# Reading substitutions in a minibinder against a nuclear transport factor 2 family protein

The target is a nuclear transport factor 2 family protein from an uncultured Aquimarina species.

Target sequence: MLTKETIENFISSVEKEPHDKVIEKFYADDASIQENQNKPRVGKENLIKNEQGMLSKASSVNSKCIRPFFQIENKVIIKWKFRFEWKDNTVTEIEELAYQEWEGNKIKREQFFYDPKQFIPKKRIE

Starting binder sequence: MRKRMTRAEFIALLRRLAEVEDEDDFARILIEAVERYPDITFEEIEAFIEAGYDPDYVERYARR

Co-folded model of the target and the binder:
Amino acid sequence: MLTKETIENFISSVEKEPHDKVIEKFYADDASIQENQNKPRVGKENLIKNEQGMLSKASSVNSKCIRPFFQIENKVIIKWKFRFEWKDNTVTEIEELAYQEWEGNKIKREQFFYDPKQFIPKKRIE
Amino acid sequence: MRKRMTRAEFIALLRRLAEVEDEDDFARILIEAVERYPDITFEEIEAFIEAGYDPDYVERYARR
């Protein structure tokens, strides 16, 4: 059964650890992540590679859970606030909502919801 | 079921969430809405969450 403690450990990991390590620890081997209504990325290794690609462009990532989170059985909704400082000296500050379906103690399916305009980095082209 | 939530459905859910007092019932209604409407937007989910904290939110939203 999915406990609040497991969800709290996941949240703490997102706030304190590199996100590719979080995927390794908490996501099922066949997990999928969907951004809004886009085609999902499928498979833990694919998710890790995608995250590593994004992290390679960042000089800093700050992650914060905006409480409360919501849970019924194995289904969770979490609001996040992220601040990415990119190596090209731009910044992205985003708020998004994650809907998660857990299978045991691993995330099987996740969908992020956000306004795409807020997700686009704010900078001038160099 | 339906993929796009109508304005009437949206307002009805806002009112339901504004009235619910039990946190588990709130979470159930919210999560079921997200599951029912796969094209639900961030703004719609945000509005549902806000309805739980500000009971007058529905009436302010309805004026727009």

All structures and binding changes described here are computed predictions, not measurements.

## A27L, R28V, L30F and F42Y

In the binder's second helix, Ala27 contacts target Phe70 and Ile72, Arg28 contacts Ile72, and Leu30 contacts Phe70 and Ile77. Phe42, in the third helix, lies against target Glu95, Glu96, Leu97, Phe113 and Tyr114. Are these substitutions likely to hurt the interaction?

Result: Yes, predicted binding is far weaker. The mutant has no reliable placement on the target, and no single substitution can be blamed. The starting binder remains the parent sequence, which only an improved mutant replaces.

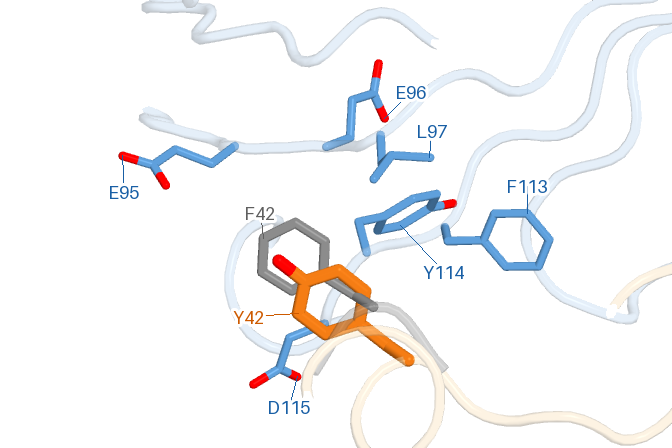
F42Y near target Leu97, Phe113 and Tyr114, with the old side chain gray, the new one orange and target residues blue. Each close-up shows one of several predicted models, with close polar atoms joined by dashes; the text goes by what most predictions agree on, which may be fewer bonds.

## L30Q

Binder Leu30 rests against the hydrophobic target residues Phe70 and Ile77. Does glutamine make a better binder?

Result: No, a much poorer one is predicted. Gln30 hardly reaches either partner, and binder Ile31 shifts from target Gln71 toward Tyr99. A polar amide is probably a poor match for this greasy patch.

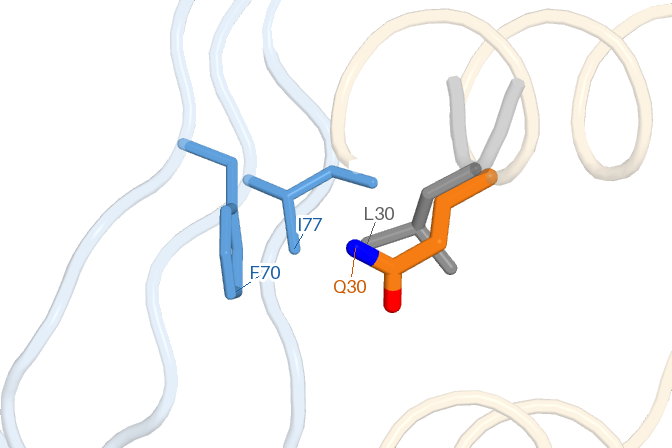
L30Q with target Phe70 and Ile77.

## R28W

Binder Arg28, in the second helix, leans on target Ile72. Does the tryptophan mutant bind more tightly or more loosely?

Result: More loosely, according to the prediction. Trp28 still meets Ile72 and gains no other partner, so the contacts leave the decline unexplained.

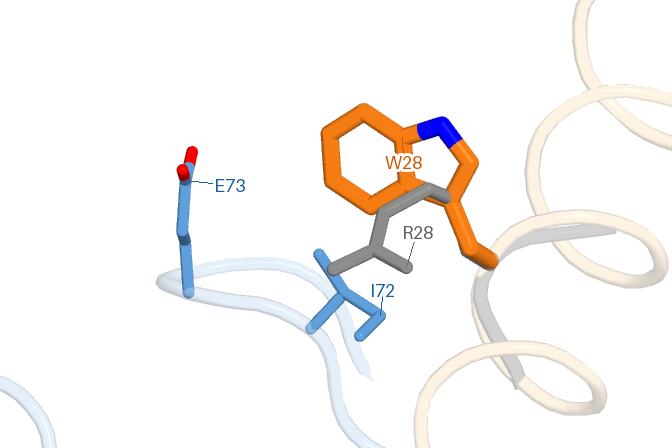
R28W with target Ile72 and Glu73.

## A27F

The methyl group of binder Ala27 sits against target Phe70 and Ile72. True or false: phenylalanine here strengthens binding?

Result: False; predicted binding falls sharply, and no convincing complex forms. The helix probably lies too close to the target strand to admit a ring, which would also fit the outcome of the mutant containing A27L.

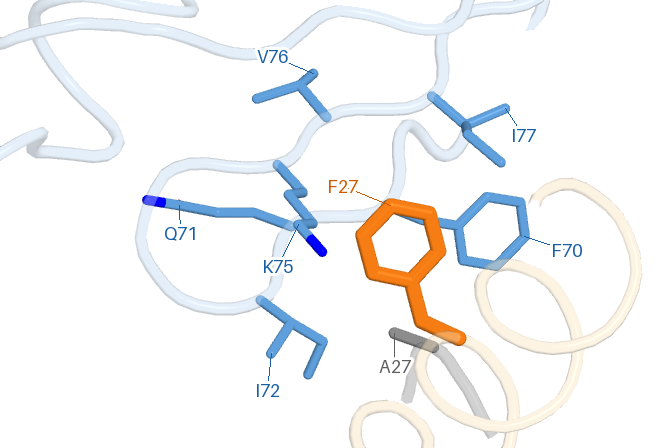
A27F beside target Phe70, Ile72 and Ile77.

## I31Y, D39S, F42W and E43R

Binder Ile31 contacts target Gln71, Ile72, Lys75 and Ile77, while Asp39, in a loop, touches target Gln37. Binder Phe42 covers the patch around target Leu97 and Phe113, and Glu43 is near the like charge of target Asp115. Does binding drop?

Result: Yes, it is predicted to drop steeply, leaving the binder's position uncertain. Larger rings at two closely packed sites may outweigh any relief of charge repulsion, but the effects cannot be separated.

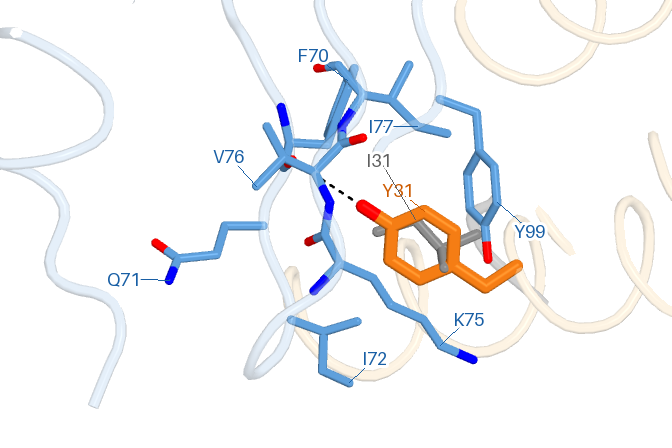
I31Y among target Gln71, Ile72, Lys75 and Ile77.

## I40T

In the loop between the second and third helices, binder Ile40 touches target Phe113 and makes a backbone hydrogen bond to target Gln37. Is threonine likely to hurt?

Result: Yes, modelled binding weakens. Thr40 only grazes both partners, although binder Pro38 gains a backbone hydrogen bond to target Gln111. A smaller, more polar side chain may support this loop less well.

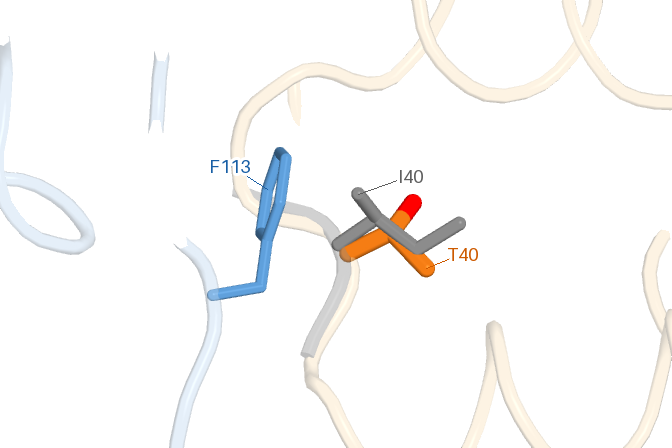
I40T next to target Phe113.

## L30W

This substitution puts a large aromatic group where binder Leu30 meets target Phe70 and Ile77. Is the mutant a better binder than the parent sequence?

Result: No, it is predicted to be far poorer. Trp30 keeps target Ile77 and reaches Leu97 but loses Phe70, and contacts shift at binder Ile31, Glu35 and Asp39. Taken with L30Q, this suggests that the site needs leucine's shape as well as its hydrophobicity.

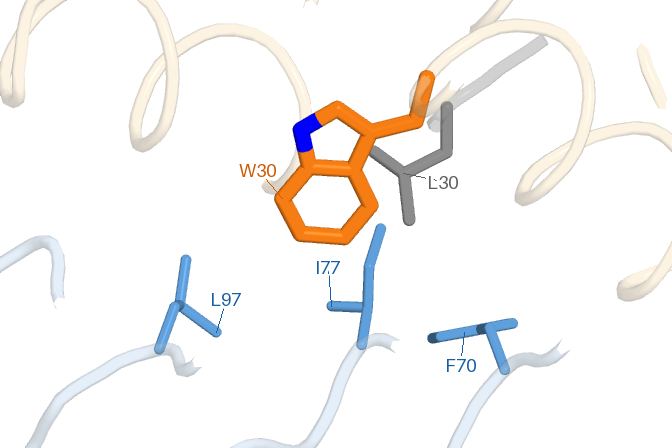
L30W with target Phe70, Ile77 and Leu97.

## I49F

Binder Ile49 contacts target Phe70 from the third helix. Does phenylalanine tighten or loosen binding?

Result: The prediction is looser binding. Phe49 adds target Lys79 and Leu97 to its contacts, but binder Leu30 loses target Phe70, Ile31 loses Gln71, and Asp39 loses Gln37. The ring seems to gain its contacts by disturbing the fit elsewhere.

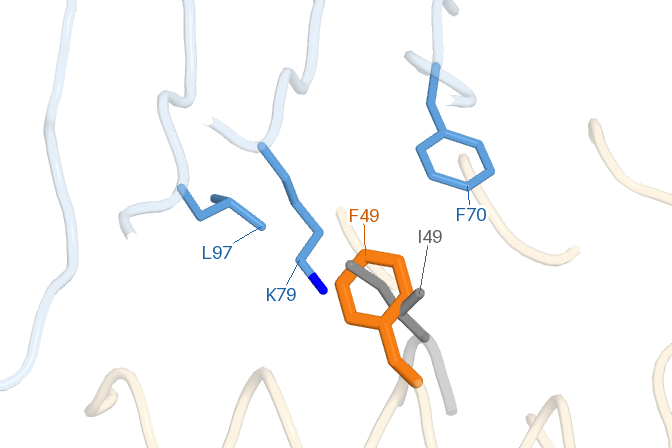
I49F with target Phe70, Lys79 and Leu97.

## D24M, E35S, I40T and I49V

In the binder's second helix, Asp24 just brushes target Ile72, while Glu35 forms a salt bridge with target Lys75 and a hydrogen bond to Tyr99. Binder Ile40 meets target Gln37 and Phe113, and Ile49 meets Phe70. True or false: this combination strengthens binding?

Result: False; computed binding is much weaker, with no dependable bound structure. I40T is already unfavorable alone, and serine cannot form the salt bridge, but each substitution's share is unknown.

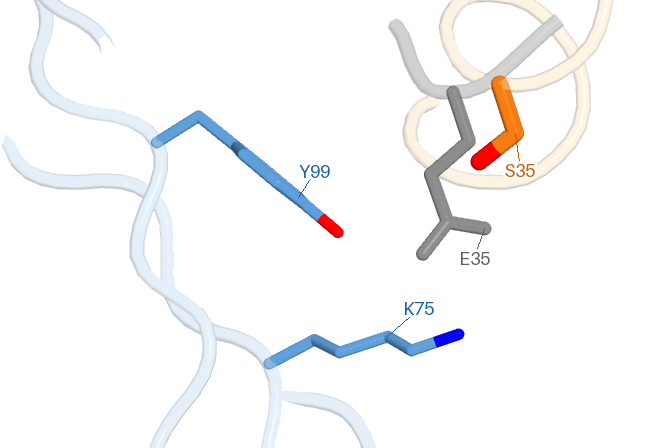
E35S near target Lys75 and Tyr99, with the mutant laid onto the parent's pose.

## E35Y

Binder Glu35 lies against target Lys75 and Tyr99, pairing with the first and hydrogen bonding to the second, but it is also close to the negative charge of target Glu101. Does binding drop with tyrosine?

Result: Yes, the predicted drop is large, and the mutant finds no settled position. Losing the salt bridge and adding bulk probably cost more than removing the repulsion saves.

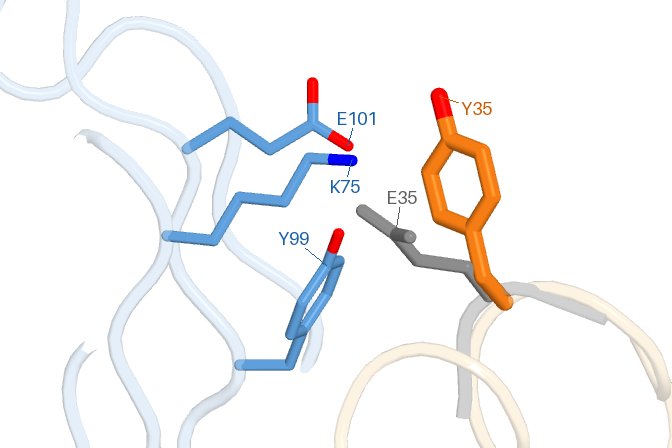
E35Y with target Lys75, Tyr99 and Glu101.

## E35D

Aspartate keeps the charge that binder Glu35 offers target Lys75, beside Tyr99, on a chain one carbon shorter. Is that likely to hurt?

Result: Yes, binding is expected to weaken, though less than with tyrosine. Asp35 retains the salt bridge and the hydrogen bond to target Tyr99, but no longer nestles against Lys75. Glutamate's length therefore appears to matter along with its charge.

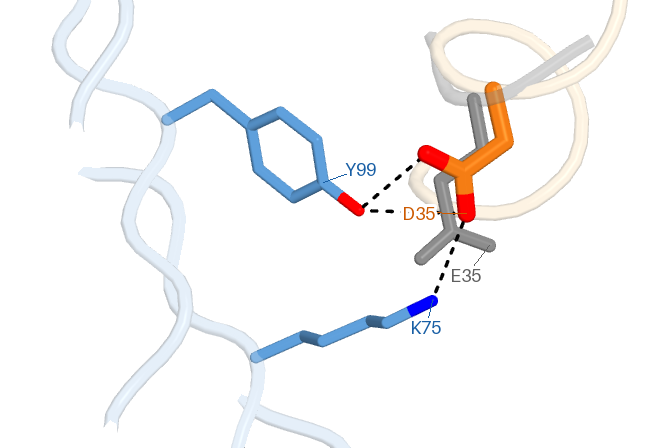
E35D with target Lys75 and Tyr99.

## F26W

Binder Phe26, in the second helix, contacts target Phe70. Does the larger ring system of tryptophan make a better binder?

Result: No, the prediction is a poorer one. Trp26 still touches target Phe70, but binder Ala27 loses that contact and Asp39 leaves target Gln37. The added bulk may nudge the helix out of place.

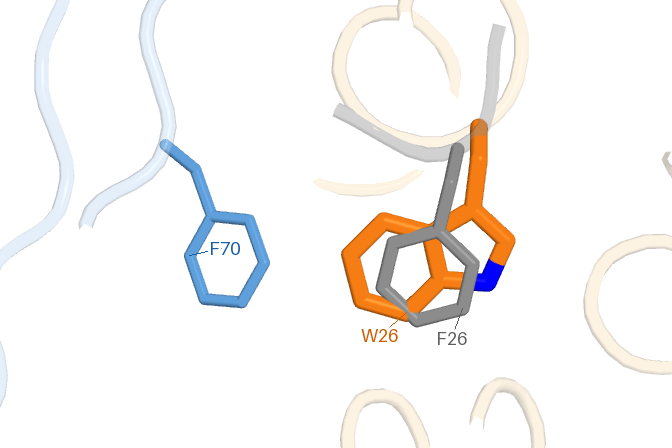
F26W against target Phe70.

## F42Y

Binder Phe42 lies against target Glu95, Glu96, Leu97, Phe113 and Tyr114, and this substitution adds only a hydroxyl. Does the mutant bind more tightly or more loosely?

Result: More tightly, by prediction, and it becomes the parent sequence. Tyr42 keeps all those partners except Glu95, and binder Glu46 now touches target Leu97. Like charges also separate: binder Glu43 from target Asp115, and binder Glu46 from target Glu95. Tyrosine plausibly suits a hydrophobic patch with a polar rim. The earlier loss in the combination containing F42Y thus probably came from its companions.

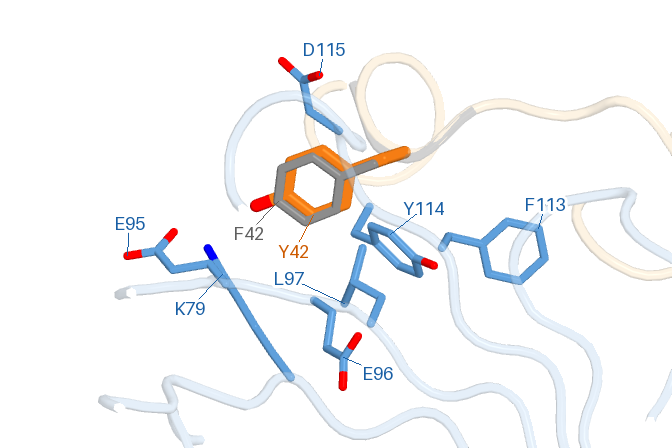
F42Y among target Glu95, Glu96, Leu97, Phe113 and Tyr114.

## R28K, I31Q, I40V and Y53R

Binder Arg28 touches target Ile72, and Ile31 fits among target Gln71, Ile72, Lys75 and Ile77. Binder Ile40 meets target Gln37 and Phe113, while Tyr53 now only skims target Pro68. True or false: these substitutions strengthen binding?

Result: False; modelled binding is far weaker, with no trustworthy arrangement of the two proteins. A polar group at the well-packed position 31 is a plausible cause, though it is not tested alone.

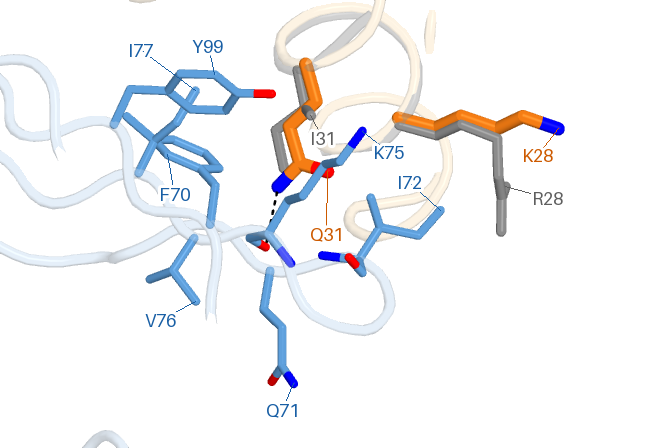
I31Q and R28K near target Gln71, Ile72, Lys75 and Ile77.

## I45L

Binder Ile45, in the third helix, rests on target Leu97 and Phe113. Does binding drop with its isomer, leucine?

Result: No, it holds steady in the prediction. Leu45 keeps both partners, although binder Glu35 loses its packing against target Tyr99, and Glu46 against Leu97. The site seems to accept either branching pattern. The parent sequence keeps Ile45.

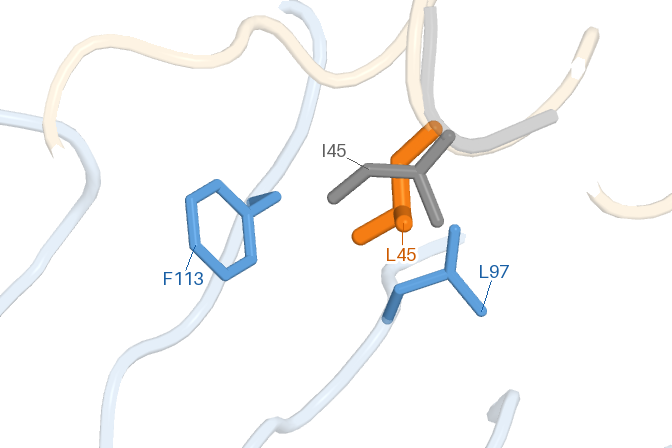
I45L with target Leu97 and Phe113.

## Y53F

Binder Tyr53, further along the third helix, makes only glancing contact with target Pro68. Is removing its hydroxyl likely to hurt?

Result: No, the predicted interaction stays about the same. Phe53 settles against target Pro68, while binder Glu46 loses target Leu97. The hydroxyl appears to contribute little, and the substitution is not carried forward.

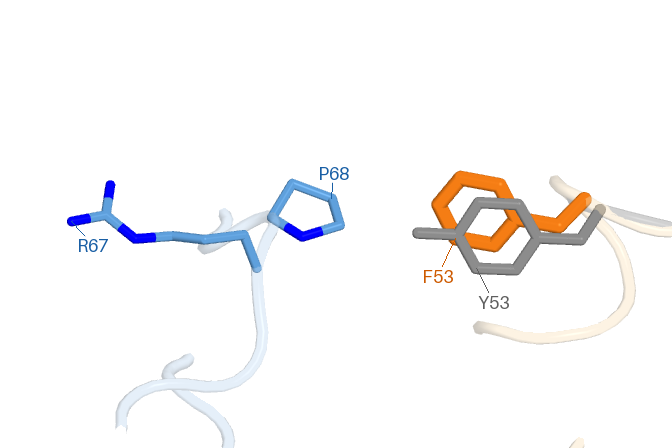
Y53F beside target Arg67 and Pro68.

## K3R, E9D, I40L and F48M

Binder Lys3 in the opening loop, Glu9 in the first helix and Phe48 in the third have no lasting target contact. Binder Ile40 touches target Phe113 and bonds through its backbone to Gln37. Is this mutant a better binder?

Result: Yes, it is predicted to be better, and all four substitutions enter the parent sequence. Arg3, Asp9 and Met48 stay off the target, and Leu40 only grazes its old partners. Binder Ile31 gains target Phe70, Val34 gains Ile77, and Pro38 gains a backbone hydrogen bond to Gln111, while Glu35 loses its hydrogen bond to Tyr99 and Glu46 loses Leu97.

The binder may seat itself better, but no single substitution earns the credit. I40T produces similar changes in the loop with the opposite outcome, so those contacts alone explain neither result.

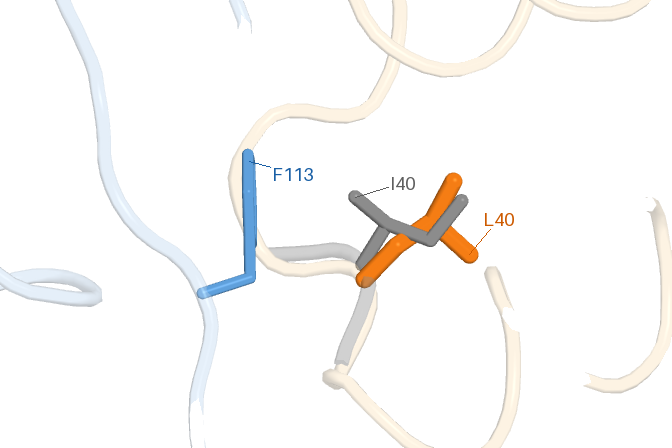
I40L next to target Phe113.

## R2N

Binder Arg2, in the opening loop, has no stable contact with the target. Does asparagine tighten or loosen binding?

Result: Neither; computed binding is about equal. Asn2 also stays clear of the target, which probably explains the tolerance, although binder Ala27 loses target Ile72. The parent sequence keeps Arg2.

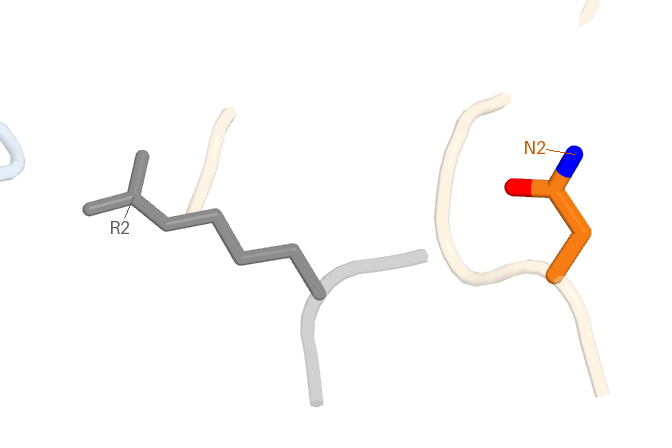
R2N, with the old binder laid onto the new pose and no target residue close enough to draw.

## F26P, I31E, V34L and E43Q

Binder Phe26 contacts target Phe70, Ile31 spans target Phe70, Gln71, Ile72, Lys75 and Ile77, and Val34 meets target Ile77, Tyr99 and Phe113. Binder Glu43 has no regular partner. True or false: this combination strengthens binding?

Result: False; predicted binding is far weaker, and no credible complex emerges. Proline can distort a helix, and glutamate puts a charge into a largely hydrophobic site. Either could contribute, but neither is isolated, and the parent sequence stands.

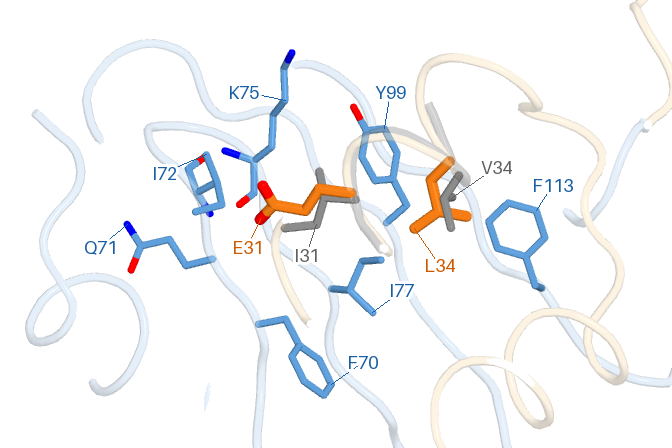
I31E and V34L near target Ile77, Tyr99 and Phe113, with the mutant laid onto the parent's pose.

## What this target wants from a binder

The best design carries K3R, E9D, I40L, F42Y and F48M. It is predicted to bind far better than the starting binder, through a confidently modelled interface.

Final binder sequence: MRRRMTRADFIALLRRLAEVEDEDDFARILIEAVERYPDLTYEEIEAMIEAGYDPDYVERYARR

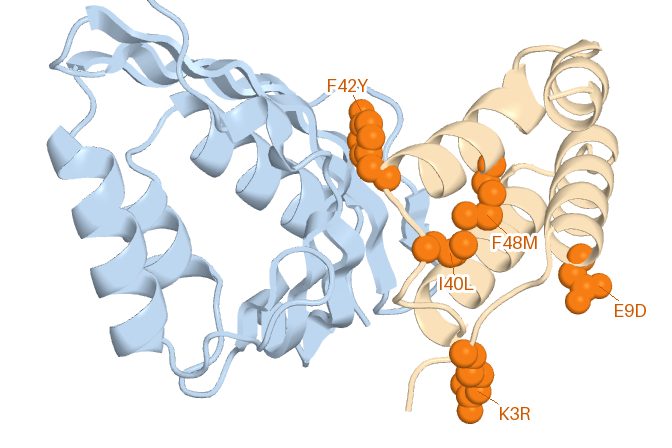
The final complex, with the target pale blue, the binder pale orange and side chains that differ from the start as orange spheres.

The predictions favor a closely fitted hydrophobic face over the target's strands. Around target Phe70, Ile72 and Ile77, they favor phenylalanine at binder position 26, a small alanine at 27, leucine at 30 and isoleucine at 49. Binder Ile31 and Val34 extend this face, though they are only changed in combinations, and Arg28 is preferred over tryptophan. Over target Leu97 and Phe113, position 45 accepts isoleucine or leucine. Position 42 does best with tyrosine, which in the final model also hydrogen bonds to target Glu95.

Polar contacts border this face. Glutamate is favored at binder position 35 for its reach and its salt bridge to target Lys75, and binder Glu46 pairs with target Lys79. The binder's loop makes backbone hydrogen bonds from Pro38 to target Gln37 and Gln111, and the better designs keep a hydrophobic residue at position 40. Positions 2 and 53 tolerate the substitutions tried.

The predictions disfavor large aromatic replacements at binder positions 26, 27, 28, 30, 35 and 49, polar replacements at 30 and 40, and a shorter acid at 35. On this surface, a new contact seems to help only if the surrounding fit survives.